Biochemist: How does the starting design sit on the Pseudomonadota UPF0310 protein LFA_2565?

The target sequence is: MNRNWLAVASAEHVRHGRQLGIMQVCHGQLAPLRRLKSGDYITYYSPTITFRGKDKIQSFTALGRVKYGEPYQVVMTAGFCPYRLDVDWFPTQEASIIPLLNTLELTKGRMNWGYPLRFGLVPLSEHDMRIIAQAMNRSFA

The starting antibody Fv is: VH: QVQLVQSGAEVKKPGASVKVSCKASGYTIEKHPIHWVRQAPGQGLEWMGYIFPLTELIKYNEKFKGKATMTSDTSASTAYMELSSLRSDDTAVYYCARDEGSTISFAYWGQGTTVTVSS VL: DIVMTQSPSTLSASVGDRVTITCKASQSIDNYLAWYQQKPGKAPKLLISDASSLQSGVPSRFSGSGSGTEFTLTISSLQPDDFATYFCQQEYDDTLTFGQGTKLEIK

The two are predicted to dock like this:
Amino acid sequence: MNRNWLAVASAEHVRHGRQLGIMQVCHGQLAPLRRLKSGDYITYYSPTITFRGKDKIQSFTALGRVKYGEPYQVVMTAGFCPYRLDVDWFPTQEASIIPLLNTLELTKGRMNWGYPLRFGLVPLSEHDMRIIAQAMNRSFA
Amino acid sequence: QVQLVQSGAEVKKPGASVKVSCKASGYTIEKHPIHWVRQAPGQGLEWMGYIFPLTELIKYNEKFKGKATMTSDTSASTAYMELSSLRSDDTAVYYCARDEGSTISFAYWGQGTTVTVSS
Amino acid sequence: DIVMTQSPSTLSASVGDRVTITCKASQSIDNYLAWYQQKPGKAPKLLISDASSLQSGVPSRFSGSGSGTEFTLTISSLQPDDFATYFCQQEYDDTLTFGQGTKLEIK
């Protein structure tokens, strides 16, 4: 059975990854990516548009399915060689998390609703993924 | 209920390494990050980073990158923090801590492990 | 990093006194602040999360307030068990930081 995952990155990084058909987590770490299997569903949440910026977007910015393959390393610069996975990114709309805060199991009932979104990659319930997908104009089976 | 029990005090010489353990009970270890915090003698508290055992994701405070290595063993319900190339200014009490599960405020602490580095 | 500055560094008070400890952040941290009590040789104990939410089992004489950049911890009627060092901690940034501490001593 396919699992559901939420990853966290700035919207500019997510939009770039969507163009390339890839994902990275937490400055390109390998071990977290090994938790993802082919066929798993993945969504990105973006707190800001720019990395470490103050330009809040607080939105789900991508939704896709992990492709066949193992994580692989690329050289982007000397000293930065991140690991990646290939993803089939679905055509979707970005969707604000704010109207969903009381519906998502991930966030409802929390005074600090941002807490679970601090850890870079977390599992999602089927309930939450379905709600996120609907907000992004996509239905899952 | 939730309990974190750390390994005993260590006395080391400069240049050595030390590995501190933090055994968790009363909850499922992989569901919560384990944080490490140090306190040098007579000083305040300093956050070192965390490991999230479920995904093996690690976040280091930049100050401790290359000095500290965090790992976990979920089958043993234990988190580890290793310090390398010890110097005298690494002398401190090292705590593991777990958040309450709704904020990154540390509701549960280990008893602390004193690491003394002296020649 | 977000710098957390506590005042005063040391506070002398008597049993029954009302005391306040201030914590200032170098930037807005909304309400993402915790308070801890620490006694010599012991691990810190969480008192308050989210600036004002009292941890289960903490006496009601402890209260927290503030938001943005300035926060206070108040002990309404000081008890002998309350002589300790107190720390604030911001939980807003990815790099967590603590205040330098306030030592509360018996007068």

Structural biologist: All structures and binding effects here come from computational prediction, with no laboratory measurement behind them. H: and L: mark the antibody's heavy and light chains, each numbered sequentially, and target residues have no prefix.

H:Pro33, H:Tyr50, H:Phe52 and H:Ile104 gather around Phe119, a helical residue of the target. Nearby, H:Asp99 hydrogen-bonds to Tyr115, and CDR-L3 holds Arg118 through backbone hydrogen bonds and a salt bridge. CDR-H2 also lies along Gly120, Leu121 and Pro123 and reaches Arg35.

Biochemist: What comes of H:Ile58 to Tyr, H:Ile104 to Tyr, L:Asp94 to Tyr and L:Leu96 to Asp?

Structural biologist: That mutant is inferior to the start by the score. It gives up the charge that L:Asp94 pairs with Arg118 and enlarges H:Ile104, which rests against Tyr115, Arg118 and Phe119. Either could matter, but its placement is too uncertain to show new contacts.

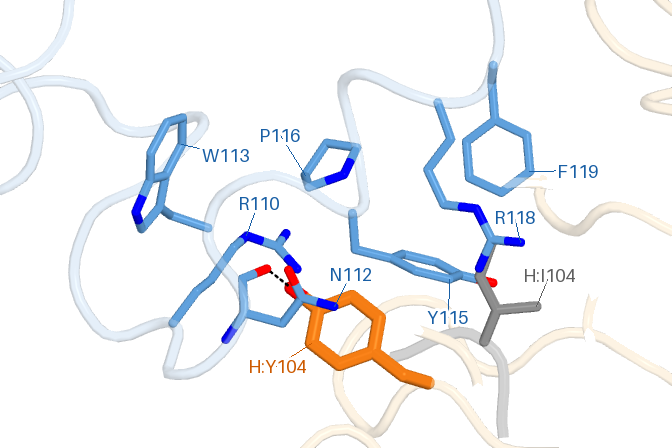
H:Ile104 to Tyr near Tyr115, Arg118 and Phe119, with the old side chain gray, the new one orange and target residues blue. Here and below, any dashes link polar atoms that lie close in one sampled model; only those that persist from model to model count as bonds in the text.

Biochemist: And H:His32 to Ser, H:Phe52 to Trp, L:Tyr32 to Phe and L:Asp93 to Glu?

Structural biologist: Together they are expected to hurt. In the start, H:Phe52 meets Phe119 and L:Tyr32 meets Asn112. The larger indole might crowd Phe119, though no reliable complex emerges to check that.

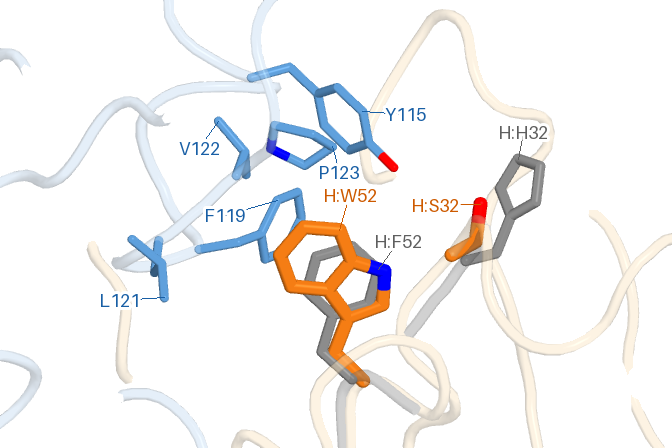
H:Phe52 to Trp and H:His32 to Ser, overlaid on the earlier pose beside Tyr115 and Phe119.

Biochemist: How about H:Tyr50 to Ala, H:Pro53 to Ala, H:Ser102 to Thr and L:Ser53 to Tyr?

Structural biologist: By the score this is inferior, so the start stays. Of these residues only H:Tyr50 makes substantial contact, against Phe119. Losing its ring is a plausible cost, but the mutant's position is unresolved.

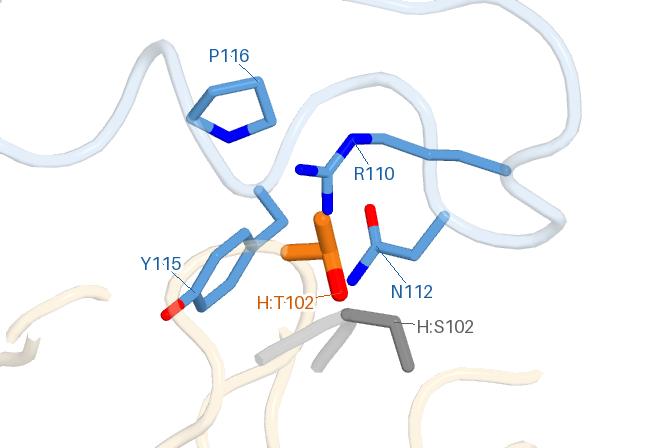
H:Ser102 to Thr, overlaid on the earlier pose near Arg110, Asn112 and Tyr115.

Biochemist: What does H:Tyr50 to Phe do alone?

Structural biologist: It is expected to help, and this becomes the best design so far. The CDR-H2 ring still lies against Phe119, and H:Lys59 gains a hydrogen bond to the Arg118 backbone. Only a hydroxyl is removed, which suggests that this spot prefers a purely nonpolar ring.

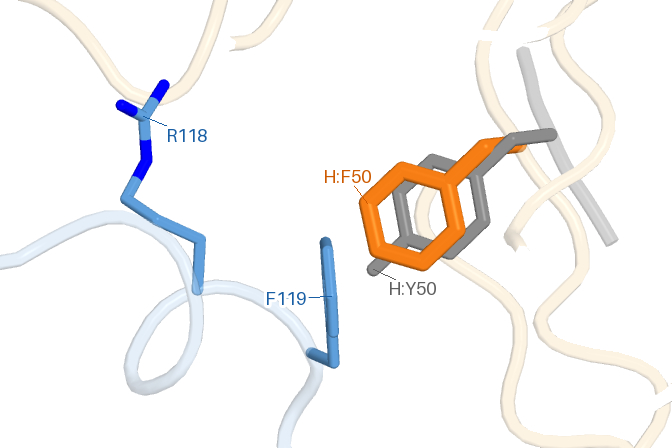
H:Tyr50 to Phe beside Arg118 and Phe119.

Biochemist: On that background, what about H:Ile104 to Leu?

Structural biologist: The substitution is expected to hurt badly. This CDR-H3 isoleucine rests on Tyr115 and Arg118, whereas the leucine mutant has no dependable placement. The side chains differ only in branching, so shape may matter in this setting.

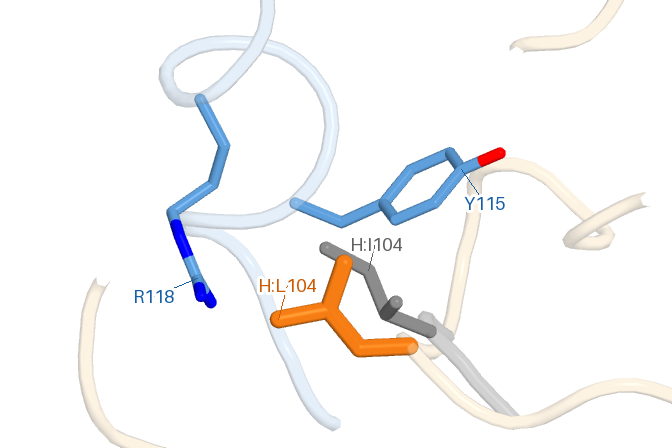
H:Ile104 to Leu, overlaid on the earlier pose beside Tyr115 and Arg118.

Biochemist: And H:Pro53 to Trp with L:Asp50 to Met?

Structural biologist: That pair is far inferior by the score. H:Pro53 only grazes Arg35, and L:Asp50 lies against Met111. The new contacts are uncertain, but replacing a rigid proline with a bulky residue could disturb CDR-H2.

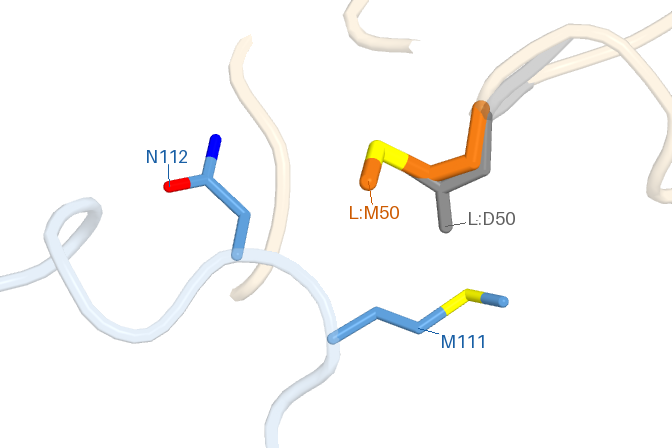
L:Asp50 to Met, overlaid on the earlier pose near Met111 and Asn112.

Biochemist: What happens with L:Tyr32 to Asp and L:Glu91 to Asp?

Structural biologist: They are expected to hurt greatly. The ring that meets Asn112 disappears, and the residue whose backbone bonds to Arg118 gets a shorter side chain. Without a trustworthy complex, I cannot say which matters.

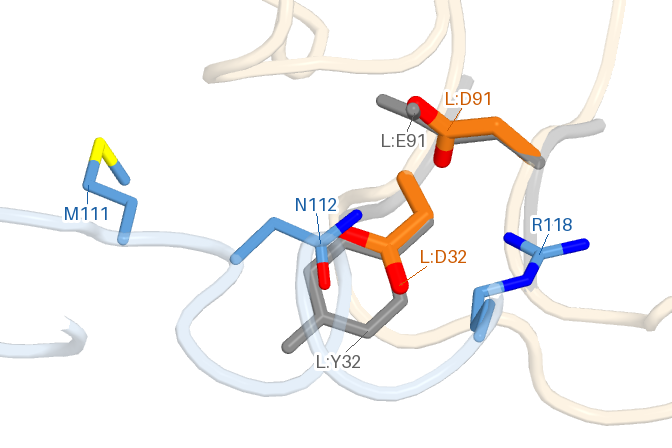
L:Glu91 to Asp and L:Tyr32 to Asp near Met111, Asn112 and Arg118.

Biochemist: How does H:Asp99 to Phe fare with L:Tyr92 to Trp?

Structural biologist: By the score, it is far inferior. L:Tyr92 hardly reaches Arg118, but H:Asp99 makes a hydrogen bond to Tyr115 that a phenylalanine side chain cannot. That loss is a reasonable suspect, although the mutant's arrangement is unclear.

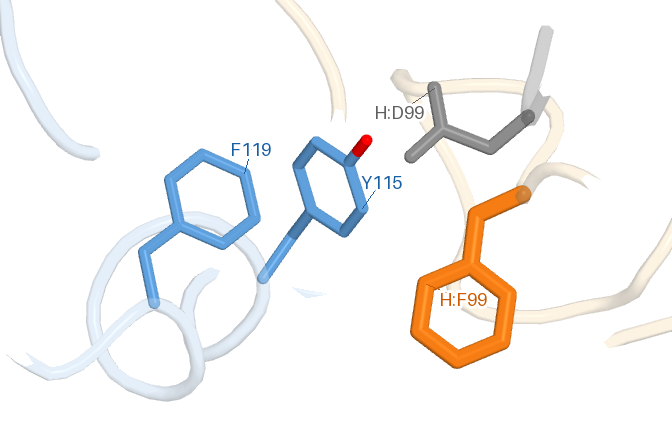
H:Asp99 to Phe beside Tyr115 and Phe119.

Biochemist: What about H:Glu56 to Asp, H:Ile104 to Leu, L:Tyr32 to Asp and L:Glu91 to Tyr?

Structural biologist: This mutant is far superior by the score, and all four substitutions carry forward. H:Asp56 keeps the Ala31 contact and Arg35 salt bridge, H:Leu104 still meets Tyr115 and Arg118, and L:Tyr91 keeps the backbone bond to Arg118. L:Asp32 now only brushes Asn112. New hydrogen bonds link H:His32 to Tyr115, the H:Pro53 backbone to Arg35, and H:Thr55 to the Leu121 backbone.

The shorter H:Asp56 may draw CDR-H2 closer, but no substitution can take the credit alone. H:Leu104 and L:Asp32 both appear in inferior mutants too, so their context seems to matter.

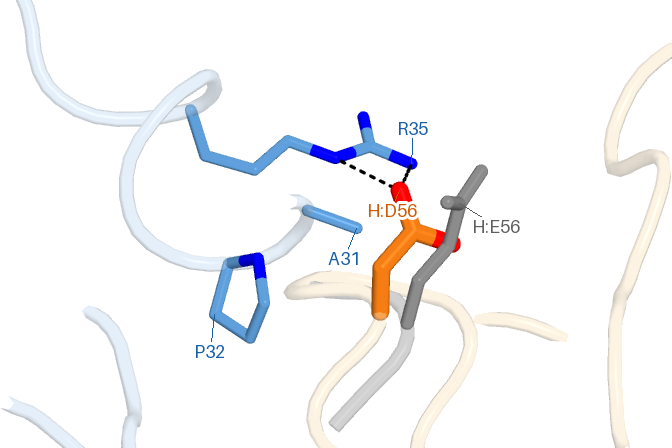
H:Glu56 to Asp near Ala31, Pro32 and Arg35.

Biochemist: From there, what does H:Thr55 to Ile do?

Structural biologist: It is expected to hurt severely, and the antibody is no longer placed with confidence. Threonine both touches Leu121 and hydrogen-bonds to its backbone. Isoleucine is also branched but lacks the hydroxyl, so this strand probably needs a polar partner.

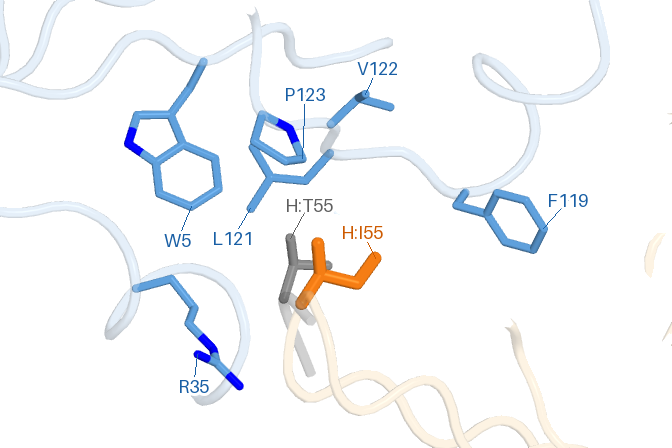
H:Thr55 to Ile beside Leu121, Val122 and Pro123.

Biochemist: And H:Phe52 to Tyr, H:Thr55 to Ile, H:Asp56 to Glu and H:Leu57 to Lys?

Structural biologist: The combination is far inferior by the score, and the antibody sits differently. H:Tyr52 keeps Phe119 but trades Val122 for Tyr115 and Pro116. H:Ile55 meets Phe119 and Val122 without the Leu121 bond, while H:Glu56 pairs with Arg3 as well as Arg35. H:Lys57 rests on Phe119, leaving leucine's patch of Val25, Cys26, Pro32, Gly120 and Leu121. That largely nonpolar patch probably suits a charge poorly.

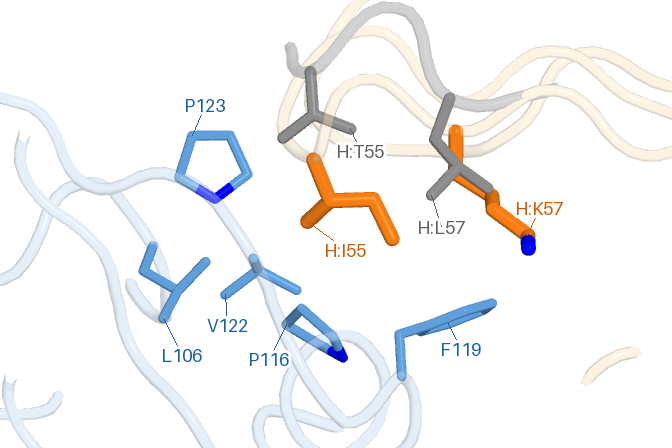
H:Thr55 to Ile and H:Leu57 to Lys near Phe119 and Val122, with the old binder overlaid on the new pose.

Biochemist: What of H:Phe50 to Tyr with H:Thr55 to Leu?

Structural biologist: These are expected to hurt a great deal. One restores the hydroxyl beside Phe119, and the other removes the hydroxyl that bonds to Leu121. No clear pose results, but the earlier single substitutions suggest that both could contribute.

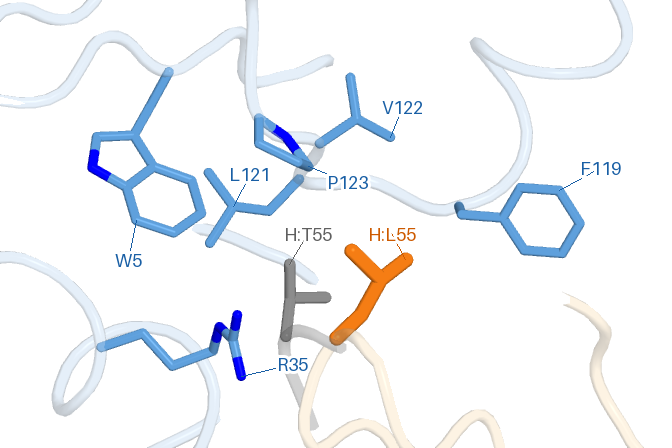
H:Thr55 to Leu near Phe119, Leu121 and Pro123.

Biochemist: How about H:Thr55 to Lys, H:Asp99 to Leu, H:Ser102 to Leu and H:Leu104 to Lys?

Structural biologist: By the score, that is far inferior to the best design so far. H:Ser102 is peripheral, but the side chains bonding to Leu121 and Tyr115 both go, and a charge replaces the leucine beside positive Arg118. Repulsion is plausible, though the new geometry is unsettled.

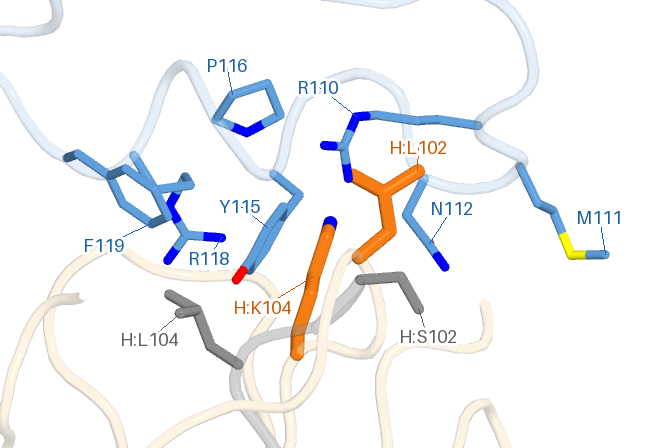
H:Ser102 to Leu and H:Leu104 to Lys, overlaid on the earlier pose near Asn112, Tyr115 and Arg118.

Biochemist: What follows from H:Ile29 to Phe and H:Leu54 to Gln?

Structural biologist: The pair is superior by the score, and both are kept. H:Gln54 still touches Pro123 and gains a backbone hydrogen bond to Arg35, while H:His32 loses its bond to Tyr115. Neither H:Ile29 nor H:Phe29 contacts the target steadily, so any effect from that CDR-H1 position is presumably indirect. Their contributions cannot be separated.

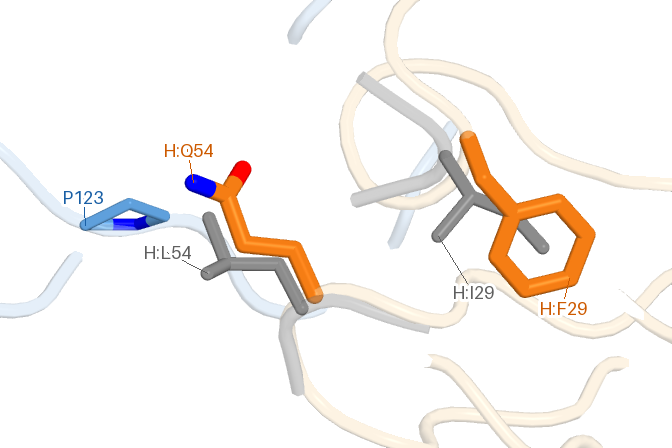
H:Leu54 to Gln and H:Ile29 to Phe, shown with Pro123.

Biochemist: And H:Gly101 to Gln?

Structural biologist: It is about level by the score and is not kept. Glycine skims Arg110 and Tyr115, while glutamine bonds to Arg110 through its backbone. An added hydrogen bond need not improve predicted binding.

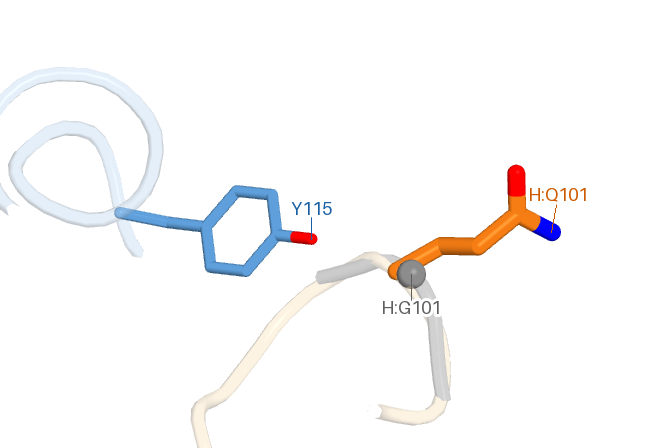
H:Gly101 to Gln beside Tyr115.

Biochemist: What about H:Phe50 to Met with H:Asp99 to Ala?

Structural biologist: They are expected to hurt. Methionine still meets Phe119, and alanine still touches Tyr115 but loses the hydrogen bond. H:Lys65 gains packing and a hydrogen bond with His27, apparently too little to offset the missing ring, the missing carboxylate, or both.

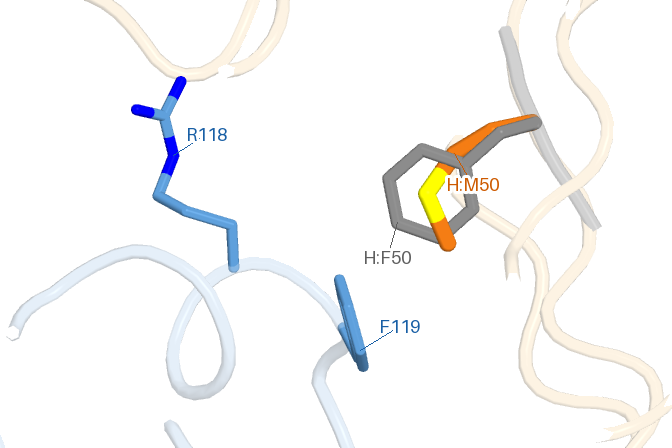
H:Phe50 to Met beside Arg118 and Phe119.

Biochemist: And H:Gln54 to Ala with H:Ile58 to Lys?

Structural biologist: They are expected to make little difference, and neither carries forward. Their backbone bonds to Arg35 and Gln29 survive the side-chain changes. Alanine loses Pro123, perhaps balanced by H:His32 bonding to Tyr115 again and H:Thr55 reaching Val122.

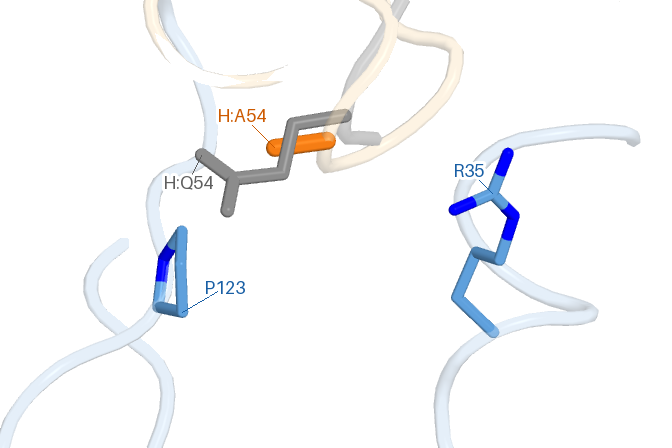
H:Gln54 to Ala near Arg35 and Pro123.

Biochemist: Which design ranks best overall?

Structural biologist: It is the one carrying H:Phe29, H:Phe50, H:Gln54, H:Asp56, H:Leu104, L:Asp32 and L:Tyr91. It is far superior to the start by the score, and its interface is predicted with confidence.

Its sequence is: VH: QVQLVQSGAEVKKPGASVKVSCKASGYTFEKHPIHWVRQAPGQGLEWMGFIFPQTDLIKYNEKFKGKATMTSDTSASTAYMELSSLRSDDTAVYYCARDEGSTLSFAYWGQGTTVTVSS VL: DIVMTQSPSTLSASVGDRVTITCKASQSIDNDLAWYQQKPGKAPKLLISDASSLQSGVPSRFSGSGSGTEFTLTISSLQPDDFATYFCQQYYDDTLTFGQGTKLEIK

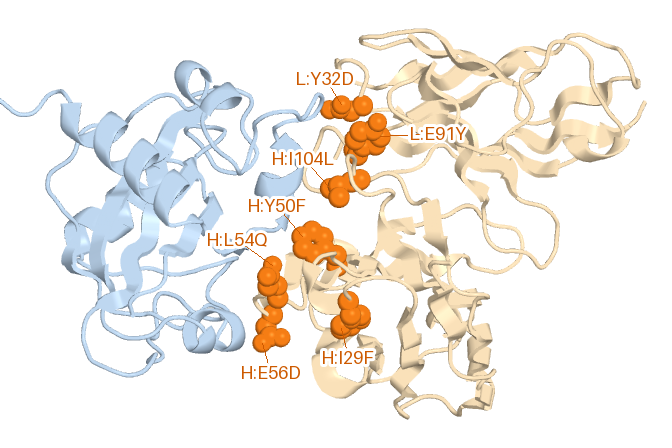
The whole final complex, with the target pale blue, the binder pale orange and side chains that differ from the start as orange spheres.

Biochemist: So what does this target want from a binder?

Structural biologist: The predictions favor a nonpolar cradle for Phe119, made of H:Pro33, H:Phe50 and H:Phe52. They also favor aliphatic side chains at H:Leu57, against the Cys26 and Pro32 patch, and at H:Leu104, against Tyr115 and Arg118, where the choice of leucine or isoleucine seems to depend on context.

Around that core they favor small polar partners: H:Thr55 for the Leu121 backbone, H:Asp99 for Tyr115 and H:Asp56 for Arg35. On the light chain, L:Asp94 pairs with Arg118, and L:Asp1 and L:Asp93 pair with Arg52. H:Gln54 and H:Ile58, which bond through their backbones, appear more tolerant of change.

The clearest things to avoid are losing the H:Thr55 hydroxyl and adding one to H:Phe50. Combined substitutions also argue, less directly, against removing the H:Asp99 carboxylate or putting lysine in place of H:Leu57 or H:Leu104.